Antibody changes at a helical site on BolA

A lysine on a helix of metazoan BolA, the target, meets both chains of this antibody Fv, offering a hydrocarbon stem for packing and a charged tip for salt bridges. All structures and binding outcomes here are computer predictions, not measurements.

Target sequence: MAAETELELEIKKKLTDQLEPTHIELKDISGGCGKSFEVLIVSEKFKDKPLLERHRLVNGILSEEIKLLHAFSQKTYTPEQWHKMNN

Starting antibody: VH: EVQLVESGGGLVQPGRSLRLSCTASGFTFSVRFMSWVRQAPGKGLEWVAEIQNKLNNYHTEYAESVKGRFTISRDDSKSIVYLQMNSLRTEDTALYYCTRLTRLDVSPNGLTLSELDVWGKGTTVTVSS VL: DIQMTQSPSSVSASVGDRVTITCRASQSIKYLLNWYQQKPGKAPKLLIYAAKLLESGVPSRFSGSGSGTDFTLTISSLQPEDFASYFCQQFYSSLLTFGGGTKVEME

Folding the sequences together gives this model.
């Protein structure tokens, strides 16, 4: 298993287990280096949370994985927010 | 607390039918995939069936040994998954576990991680004359 | 169907022992293998996913290795709560299959 695939799987697994997203995307923004990611997460668990709290929640879930990254950015939505954006 | 509670097991004669139910709590049932796994007395584990979520059109898969005889279904409003078992055979005798199935796409190549991360205590089905 | 063969079928061990369990697939399944622990009278519990990644809450004394056809679960220092049966499960095919299991017993 390639090191990039392993880290991606660990990230997706942890986010899925903890946030139960209705939609999740993980994009390698490093041009294939595997050290910089953007995640998009749609979850009911973001309801009533301001953006800073959502980002703290995600960073807490991925505290060990983030140490291995050069860059990590996130887009966090509730299902209602996601629906509005796509309609 | 995440829980899966199975019911509906019992003693039935070969050729008859039985429906198992599994009630879920403690997680967002409607976004999760669900599965049944059975364990014959003194034997190993055998995956039986799965059902995906509404986003995936409730897609189902079955083990070859039960295809055409068993039907998995779900009711998201009640957080219940069912296993309808028709034309039962003695080899269907087992403890039937309800399980939660997590599938993750593994980039590249489109491979999918599939794991059974929550299990109920099981309900016993005995098929005997 | 992809056949999974575990060995040994049972092992007697003492607290503190290193225990190694193997699992062989009938064809290459890459790294697409999970390990489960089942204590007597209880349901199985996911232990390791994707051959070597520990499920959350699983102690670091558990480790998995291997790819292709040959896989190993190792318990580095057996604890009393580790006496259980262990099952591998492939997910290379949508038709999931398990190994026959390995029972780890106190001796």
């Amino acid at each position: 298993m390639a090191a990039e695939t392993e880290l991606e799987l660990e990230i997706k697994k942890k986010l899925t287990d903890q946030l139960e997203p209705t939609h999740i995307e993980l994009k390698d923004i490093s041009g294939g280096c595997g050290k910089s990611f953007e995640v998009l997460i749609v979850s009911e668990k973001f309801k009533d949370k301001p953006l800073l709290e959502r980002h703290r929640l995600v960073n807490g879930i991925l505290s060990e994985e983030i140490k291995l990254l050069h860059a990590f950015s996130q887009k966090t939505y509730t299902p209602e927010q996601w629906h509005k954006m796509n309609n | 607390e995440v829980q899966l509670v199975e019911s509906g097991g019992g003693l039935v004669q070969p050729g008859r039918s039985l429906r198992l139910s599994c009630t879920a709590s403690g997680f967002t049932f409607s976004v999760r995939f669900m599965s049944w796994v059975r364990q014959a007395p003194g034997k190993g584990l055998e995956w039986v069936a799965e059902i995906q979520n509404k986003l995936n059109n409730y897609h189902t898969e079955y083990a070859e040994s039960v295809k055409g005889r068993f039907t998995i279904s779900r009711d998201d409003s009640k957080s219940i998954v069912y296993l309808q078992m028709n034309s039962l055979r003695t080899e269907d005798t087992a403890l039937y576990y309800c399980t939660r199935l997590t599938r993750l796409d593994v980039s590249p190549n489109g491979l999918t991680l599939s794991e059974l991360d929550v299990w109920g205590k099981g309900t016993t089905v005995t098929v005997s004359s | 169907d992809i056949q999974m063969t575990q060995s040994p079928s049972s092992v007697s061990a003492s607290v503190g022992d290193r225990v190694t369990i193997t699992c062989r697939a009938s064809q290459s399944i890459k790294y697409l293998l999970n390990w489960y622990q089942q204590k007597p009278g209880k349901a199985p519990k996911l232990l390791i996913y994707a051959a070597k990644l520990l499920e959350s809450g699983v102690p670091s004394r558990f480790s998995g290795s291997g790819s292709g056809t040959d896989f190993t679960l190792t318990i580095s220092s057996l604890q009393p709560e580790d006496f259980a049966s262990y099952f591998c499960q492939q997910f290379y095919s949508s038709l999931l299959t398990f190994g026959g299991g390995t029972k780890v017993e106190m001796e």

Numbering runs sequentially along each chain, not by an antibody scheme. The starting antibody is the first lead.

Problem: Heavy-chain L104 rests against target L9, K13 and T16, and light-chain L53 against target M1, E6, L9 and E10. What do L104Y and L53Y do together?

Solution: The variant is predicted to bind far worse and cannot be placed reliably on BolA. The rings may be too bulky for spaces that suit leucine, though either change could be responsible.

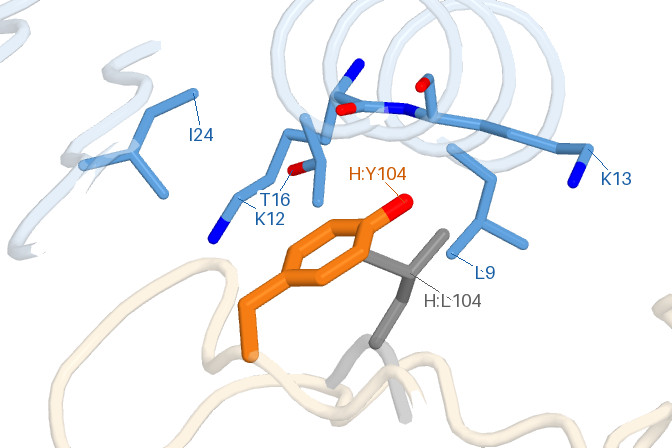
Heavy-chain L104Y near target L9, K12, K13 and T16, with the old side chain gray, the new one orange and target residues blue. The close-ups each come from a single predicted structure, whose polar contacts are dashed; the description keeps to bonds found in a majority of the models.

Problem: Target E20 hydrogen-bonds with heavy-chain T28 and forms a salt bridge with heavy-chain R32. How do T28N and R32H fare?

Solution: Predicted affinity decreases sharply, and no dependable pose emerges. Histidine, shorter and mostly neutral, probably cannot replace arginine's salt bridge, but T28N may also contribute.

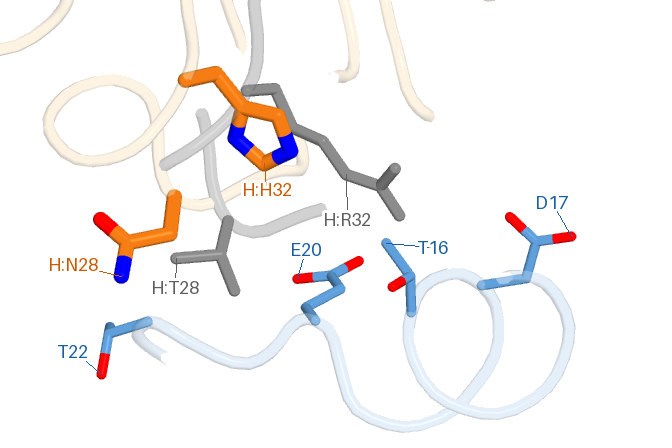
Heavy-chain T28N and R32H beside target T16, D17, E20 and T22.

Problem: Heavy-chain L113 touches target L9, while heavy-chain E115 forms a salt bridge with target K13 but lies near the acidic target D17. What follows from L113I and E115F?

Solution: This pair is predicted to bind far better and becomes the current lead. I113 still touches target L9, and F115 lies against target K13. The heavy-chain S107 backbone gains a hydrogen bond to target E8, while light-chain L53 leaves target E10. Removing a repulsion while covering the lysine's stem plausibly outweighs the lost salt bridge, although neither change is tested alone.

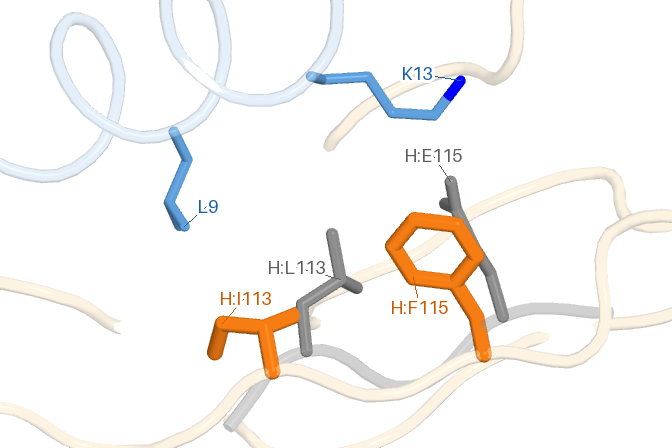
Heavy-chain L113I and E115F with target L9 and K13.

Problem: Heavy-chain F27 grazes target E20, and heavy-chain I113 contacts target L9. What happens with F27Y and I113W?

Solution: A large decrease in affinity is predicted. Y27 remains peripheral, and W113 reaches target M1 as well as L9. However, heavy-chain L104 loses target L9, and heavy-chain S107 loses a hydrogen bond to target E8, suggesting that tryptophan crowds the CDR-H3 loop.

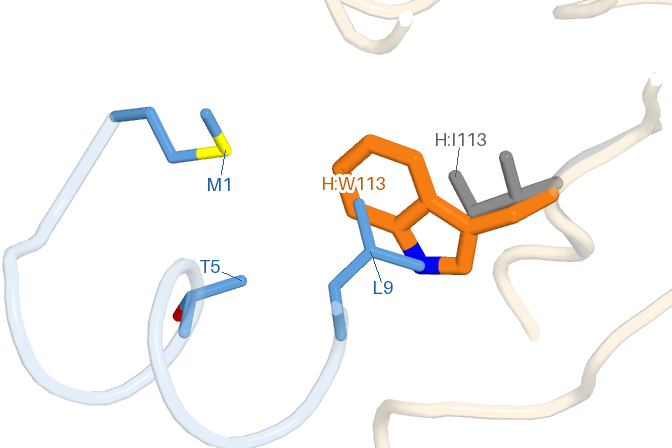
Heavy-chain I113W near target M1, T5 and L9.

Problem: Heavy-chain R32 pairs with target E20 and bonds to the target T16 backbone, while heavy-chain F27 skims E20. What is the effect of F27K and R32H?

Solution: The variant is predicted to bind worse. Neither new residue holds a lasting contact, and heavy-chain T28 loses its hydrogen bonds to target E20. The grip around that glutamate seems to work as a unit.

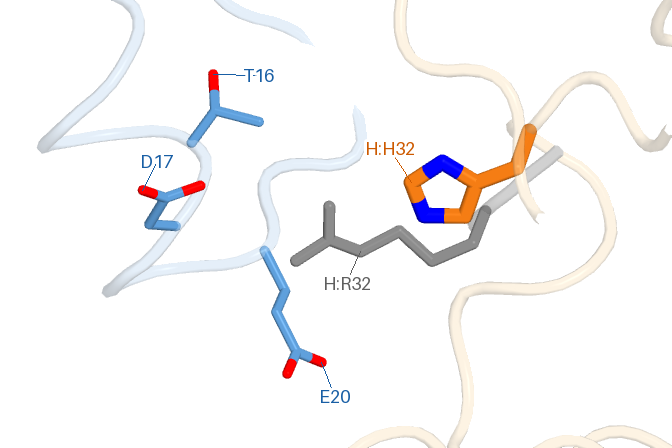
Heavy-chain R32H beside target T16, D17 and E20.

Problem: Heavy-chain L104 nestles among target L9, K12, K13 and T16, and heavy-chain S107 hydrogen-bonds to target E8 and the L26 backbone. How do L104F and S107D compare with the current lead?

Solution: Predicted affinity decreases. F104 misses target T16 and D107 disengages, although heavy-chain R32 gains packing against target E20. Aspartate is probably unwelcome beside the negative target E8, and the ring may fit less neatly than leucine.

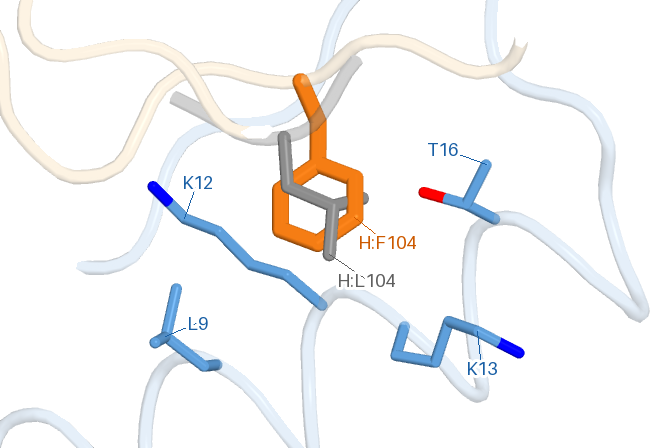
Heavy-chain L104F among target L9, K12, K13 and T16.

Problem: Light-chain Y31 leans on target M1, and light-chain E55 forms a salt bridge with target K13 close to target D17. What do Y31G and E55R bring?

Solution: The design is predicted to bind far worse. R55 pairs with target D17 instead of K13, G31 has no stable contact, and the antibody sits differently. The new salt bridge apparently cannot repay the lost contacts and altered pose.

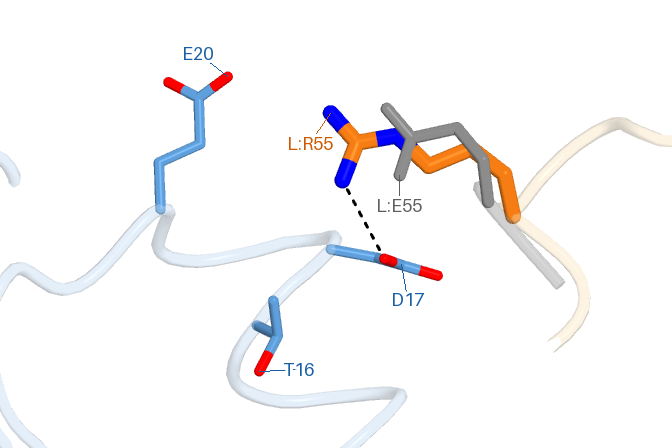
Light-chain E55R near target T16, D17 and E20, with the old antibody laid onto the new pose.

Problem: Heavy-chain R32 holds target T16 and E20, and light-chain Y31 touches target M1. Where do R32K and Y31E leave the design?

Solution: Modelled affinity decreases steeply. K32 only brushes target T16, while E31 keeps target M1 and bonds to its backbone. Heavy-chain V106 gains target E8, but heavy-chain S107 loses its backbone bond there, and light-chain K52 leaves target M1. Lysine keeps the charge yet loses the salt bridge, so arginine's reach and forked tip may matter.

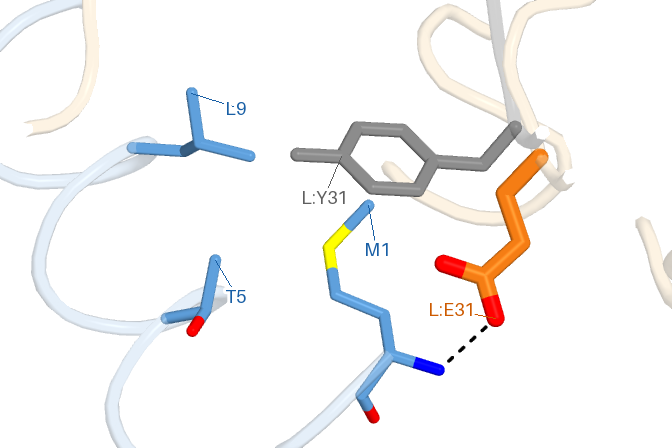
Light-chain Y31E beside target M1, T5 and L9.

Problem: Heavy-chain V106 sits against target L9, and heavy-chain F115 against target K13. What results from V106K and F115W?

Solution: This variant is predicted to bind much worse. The K106 backbone bonds to target K12 and W115 retains target K13, but heavy-chain L104 loses target L9 and K13, and heavy-chain R32 releases target T16. The larger side chains may dislodge their neighbours.

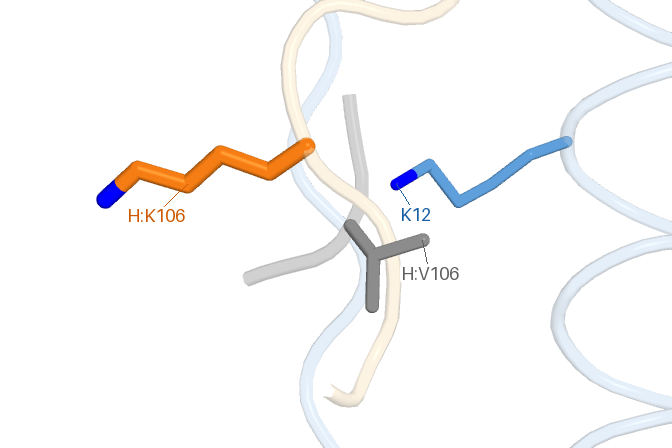
Heavy-chain V106K near target K12, with the old antibody laid onto the new pose.

Problem: Heavy-chain V31 contacts target T22, and light-chain Y49, a framework residue, lies along target K13. How does a round with V31T and Y49D turn out?

Solution: Predicted affinity decreases greatly, leaving no trustworthy pose to explain why. Losing the ring beside target K13 and adding acid near an acid-rich helix are possible causes, but V31T cannot be cleared.

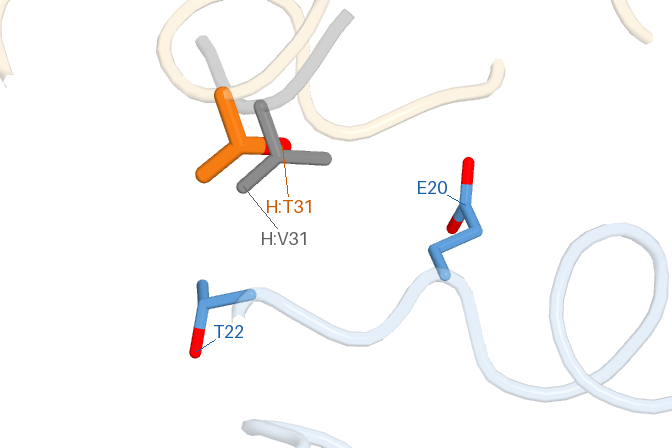
Heavy-chain V31T near target E20 and T22, with the variant laid onto the earlier pose.

Problem: The heavy-chain D105 backbone bonds to target K12, and light-chain Y49 flanks target K13. What about D105G with Y49H?

Solution: The pair is predicted to bind far worse, and its placement is uncertain. Glycine can still make backbone bonds but may loosen the loop, while histidine may cover the lysine less well.

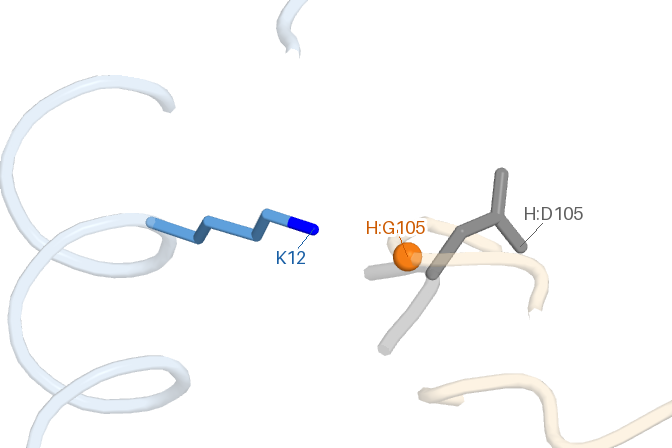
Heavy-chain D105G near target K12, with the variant laid onto the earlier pose.

Problem: Heavy-chain L104 and V106 both touch target L9, with L104 also meeting target K12, K13 and T16. What do L104T and V106Y do?

Solution: Computed affinity decreases sharply. T104 keeps only target K12 and T16, and Y106 just grazes target I24 and E25. The pose shifts, and hydrogen bonds from heavy-chain R32 to target T16 and heavy-chain S107 to target E8 disappear. Aliphatic packing probably helps seat this loop.

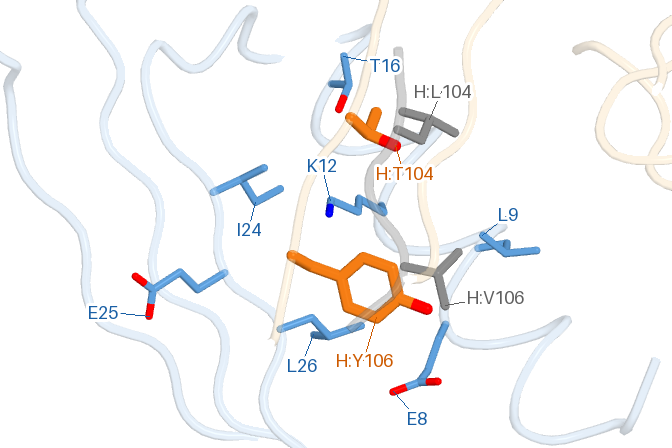
Heavy-chain L104T and V106Y among target L9, K12, T16, I24 and E25.

Problem: Heavy-chain T102 lightly touches target T16, and light-chain A50 skims target M1 and L9. How do T102S and A50V fare?

Solution: The variant is predicted to bind far worse. S102 loses contact, while V50 presses against target M1 and L9. Heavy-chain L104 loses target L9, and heavy-chain S107 loses a bond to target E8, so valine may compete for space that CDR-H3 uses.

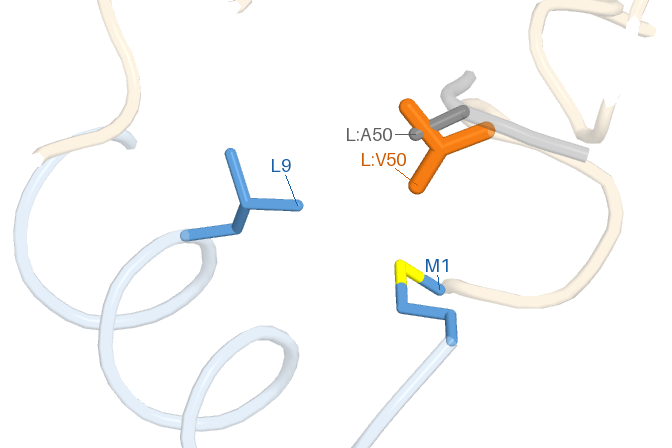
Light-chain A50V with target M1 and L9.

Problem: Heavy-chain F27 brushes target E20, and heavy-chain R32 bonds to target T16 and E20. What is expected of F27K with R32S?

Solution: Predicted affinity decreases greatly. K27 touches target E44, but S32 finds no steady partner. Heavy-chain T28 loses its bonds to target E20, and heavy-chain L104 leaves target T16. Since F27K with R32H costs less, serine seems an even poorer substitute than histidine, perhaps because it is shorter.

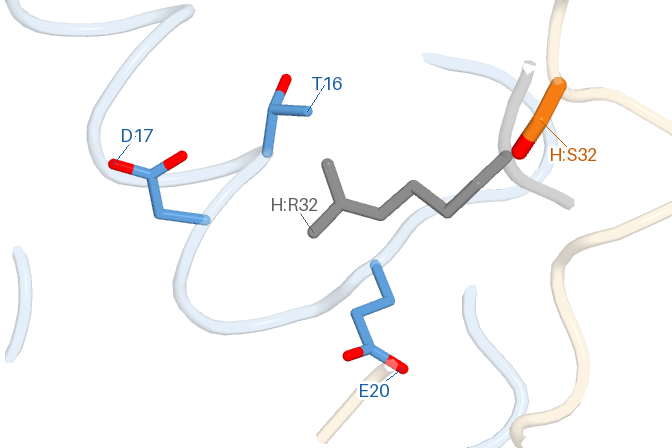
Heavy-chain R32S beside target T16, D17 and E20.

Problem: Heavy-chain P108 and N109, in CDR-H3, make no lasting contact with BolA. What comes of P108T and N109D?

Solution: The design is predicted to bind better and becomes the current lead. T108 rests on target E4 and hydrogen-bonds to target T5 and E8, while D109 only grazes T5. Light-chain Y31 gains target T5 and L9, and light-chain L53 regains target E10. Packing is lost between heavy-chain L104 and target T16, heavy-chain I113 and target L9, and light-chain K52 and target E6. Threonine offers a hydroxyl and a backbone NH that proline lacks, a likely advantage, though the changes are not tested separately.

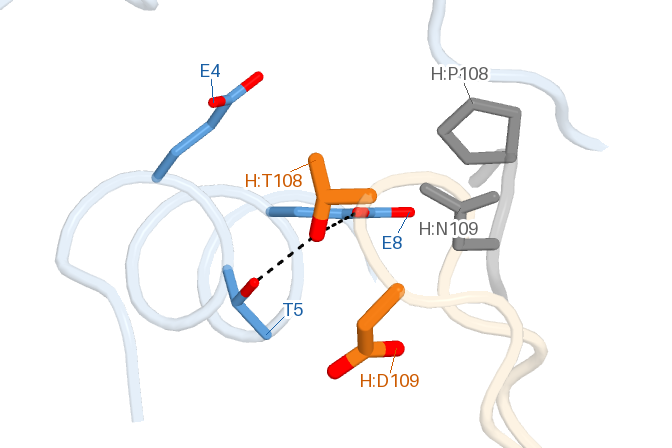
Heavy-chain P108T and N109D near target E4, T5 and E8, with the old antibody laid onto the new pose.

The best design overall carries heavy-chain P108T, N109D, L113I and E115F. It has a confidently modelled interface and is predicted to bind far better than the start.

Final antibody: VH: EVQLVESGGGLVQPGRSLRLSCTASGFTFSVRFMSWVRQAPGKGLEWVAEIQNKLNNYHTEYAESVKGRFTISRDDSKSIVYLQMNSLRTEDTALYYCTRLTRLDVSTDGLTISFLDVWGKGTTVTVSS VL: DIQMTQSPSSVSASVGDRVTITCRASQSIKYLLNWYQQKPGKAPKLLIYAAKLLESGVPSRFSGSGSGTDFTLTISSLQPEDFASYFCQQFYSSLLTFGGGTKVEME

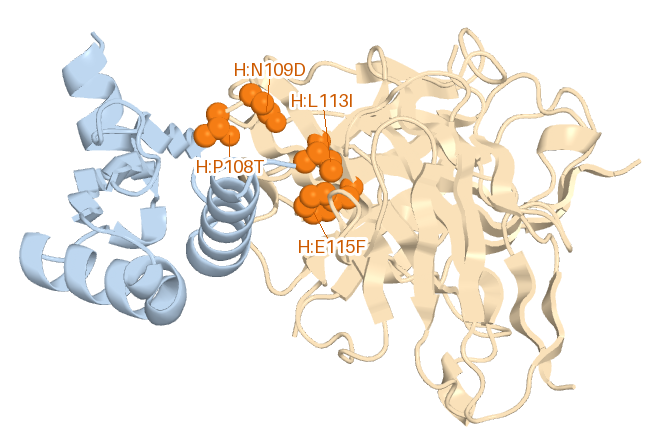
The final complex, with BolA pale blue, the antibody pale orange and side chains that differ from the start as orange spheres.

The predictions favor closely fitted nonpolar cover over target L9 and the stems of target K12 and K13. That means aliphatic side chains at heavy-chain 104 and 106 and light-chain 53, with aromatic ones at heavy-chain 115 and light-chain 31 and 49. Around this core, they favor small hydroxyl residues at heavy-chain 107 and 108 facing target E8, and heavy-chain T28 and R32 holding target E20. Light-chain K52 and E55 supply salt bridges to target E6 and K13, respectively.

Although changes come in pairs, the predictions argue against extra bulk around target L9, acids facing target E8, and replacing heavy-chain R32 or light-chain Y49. A new contact is best judged by what the rest of the interface gives up for it.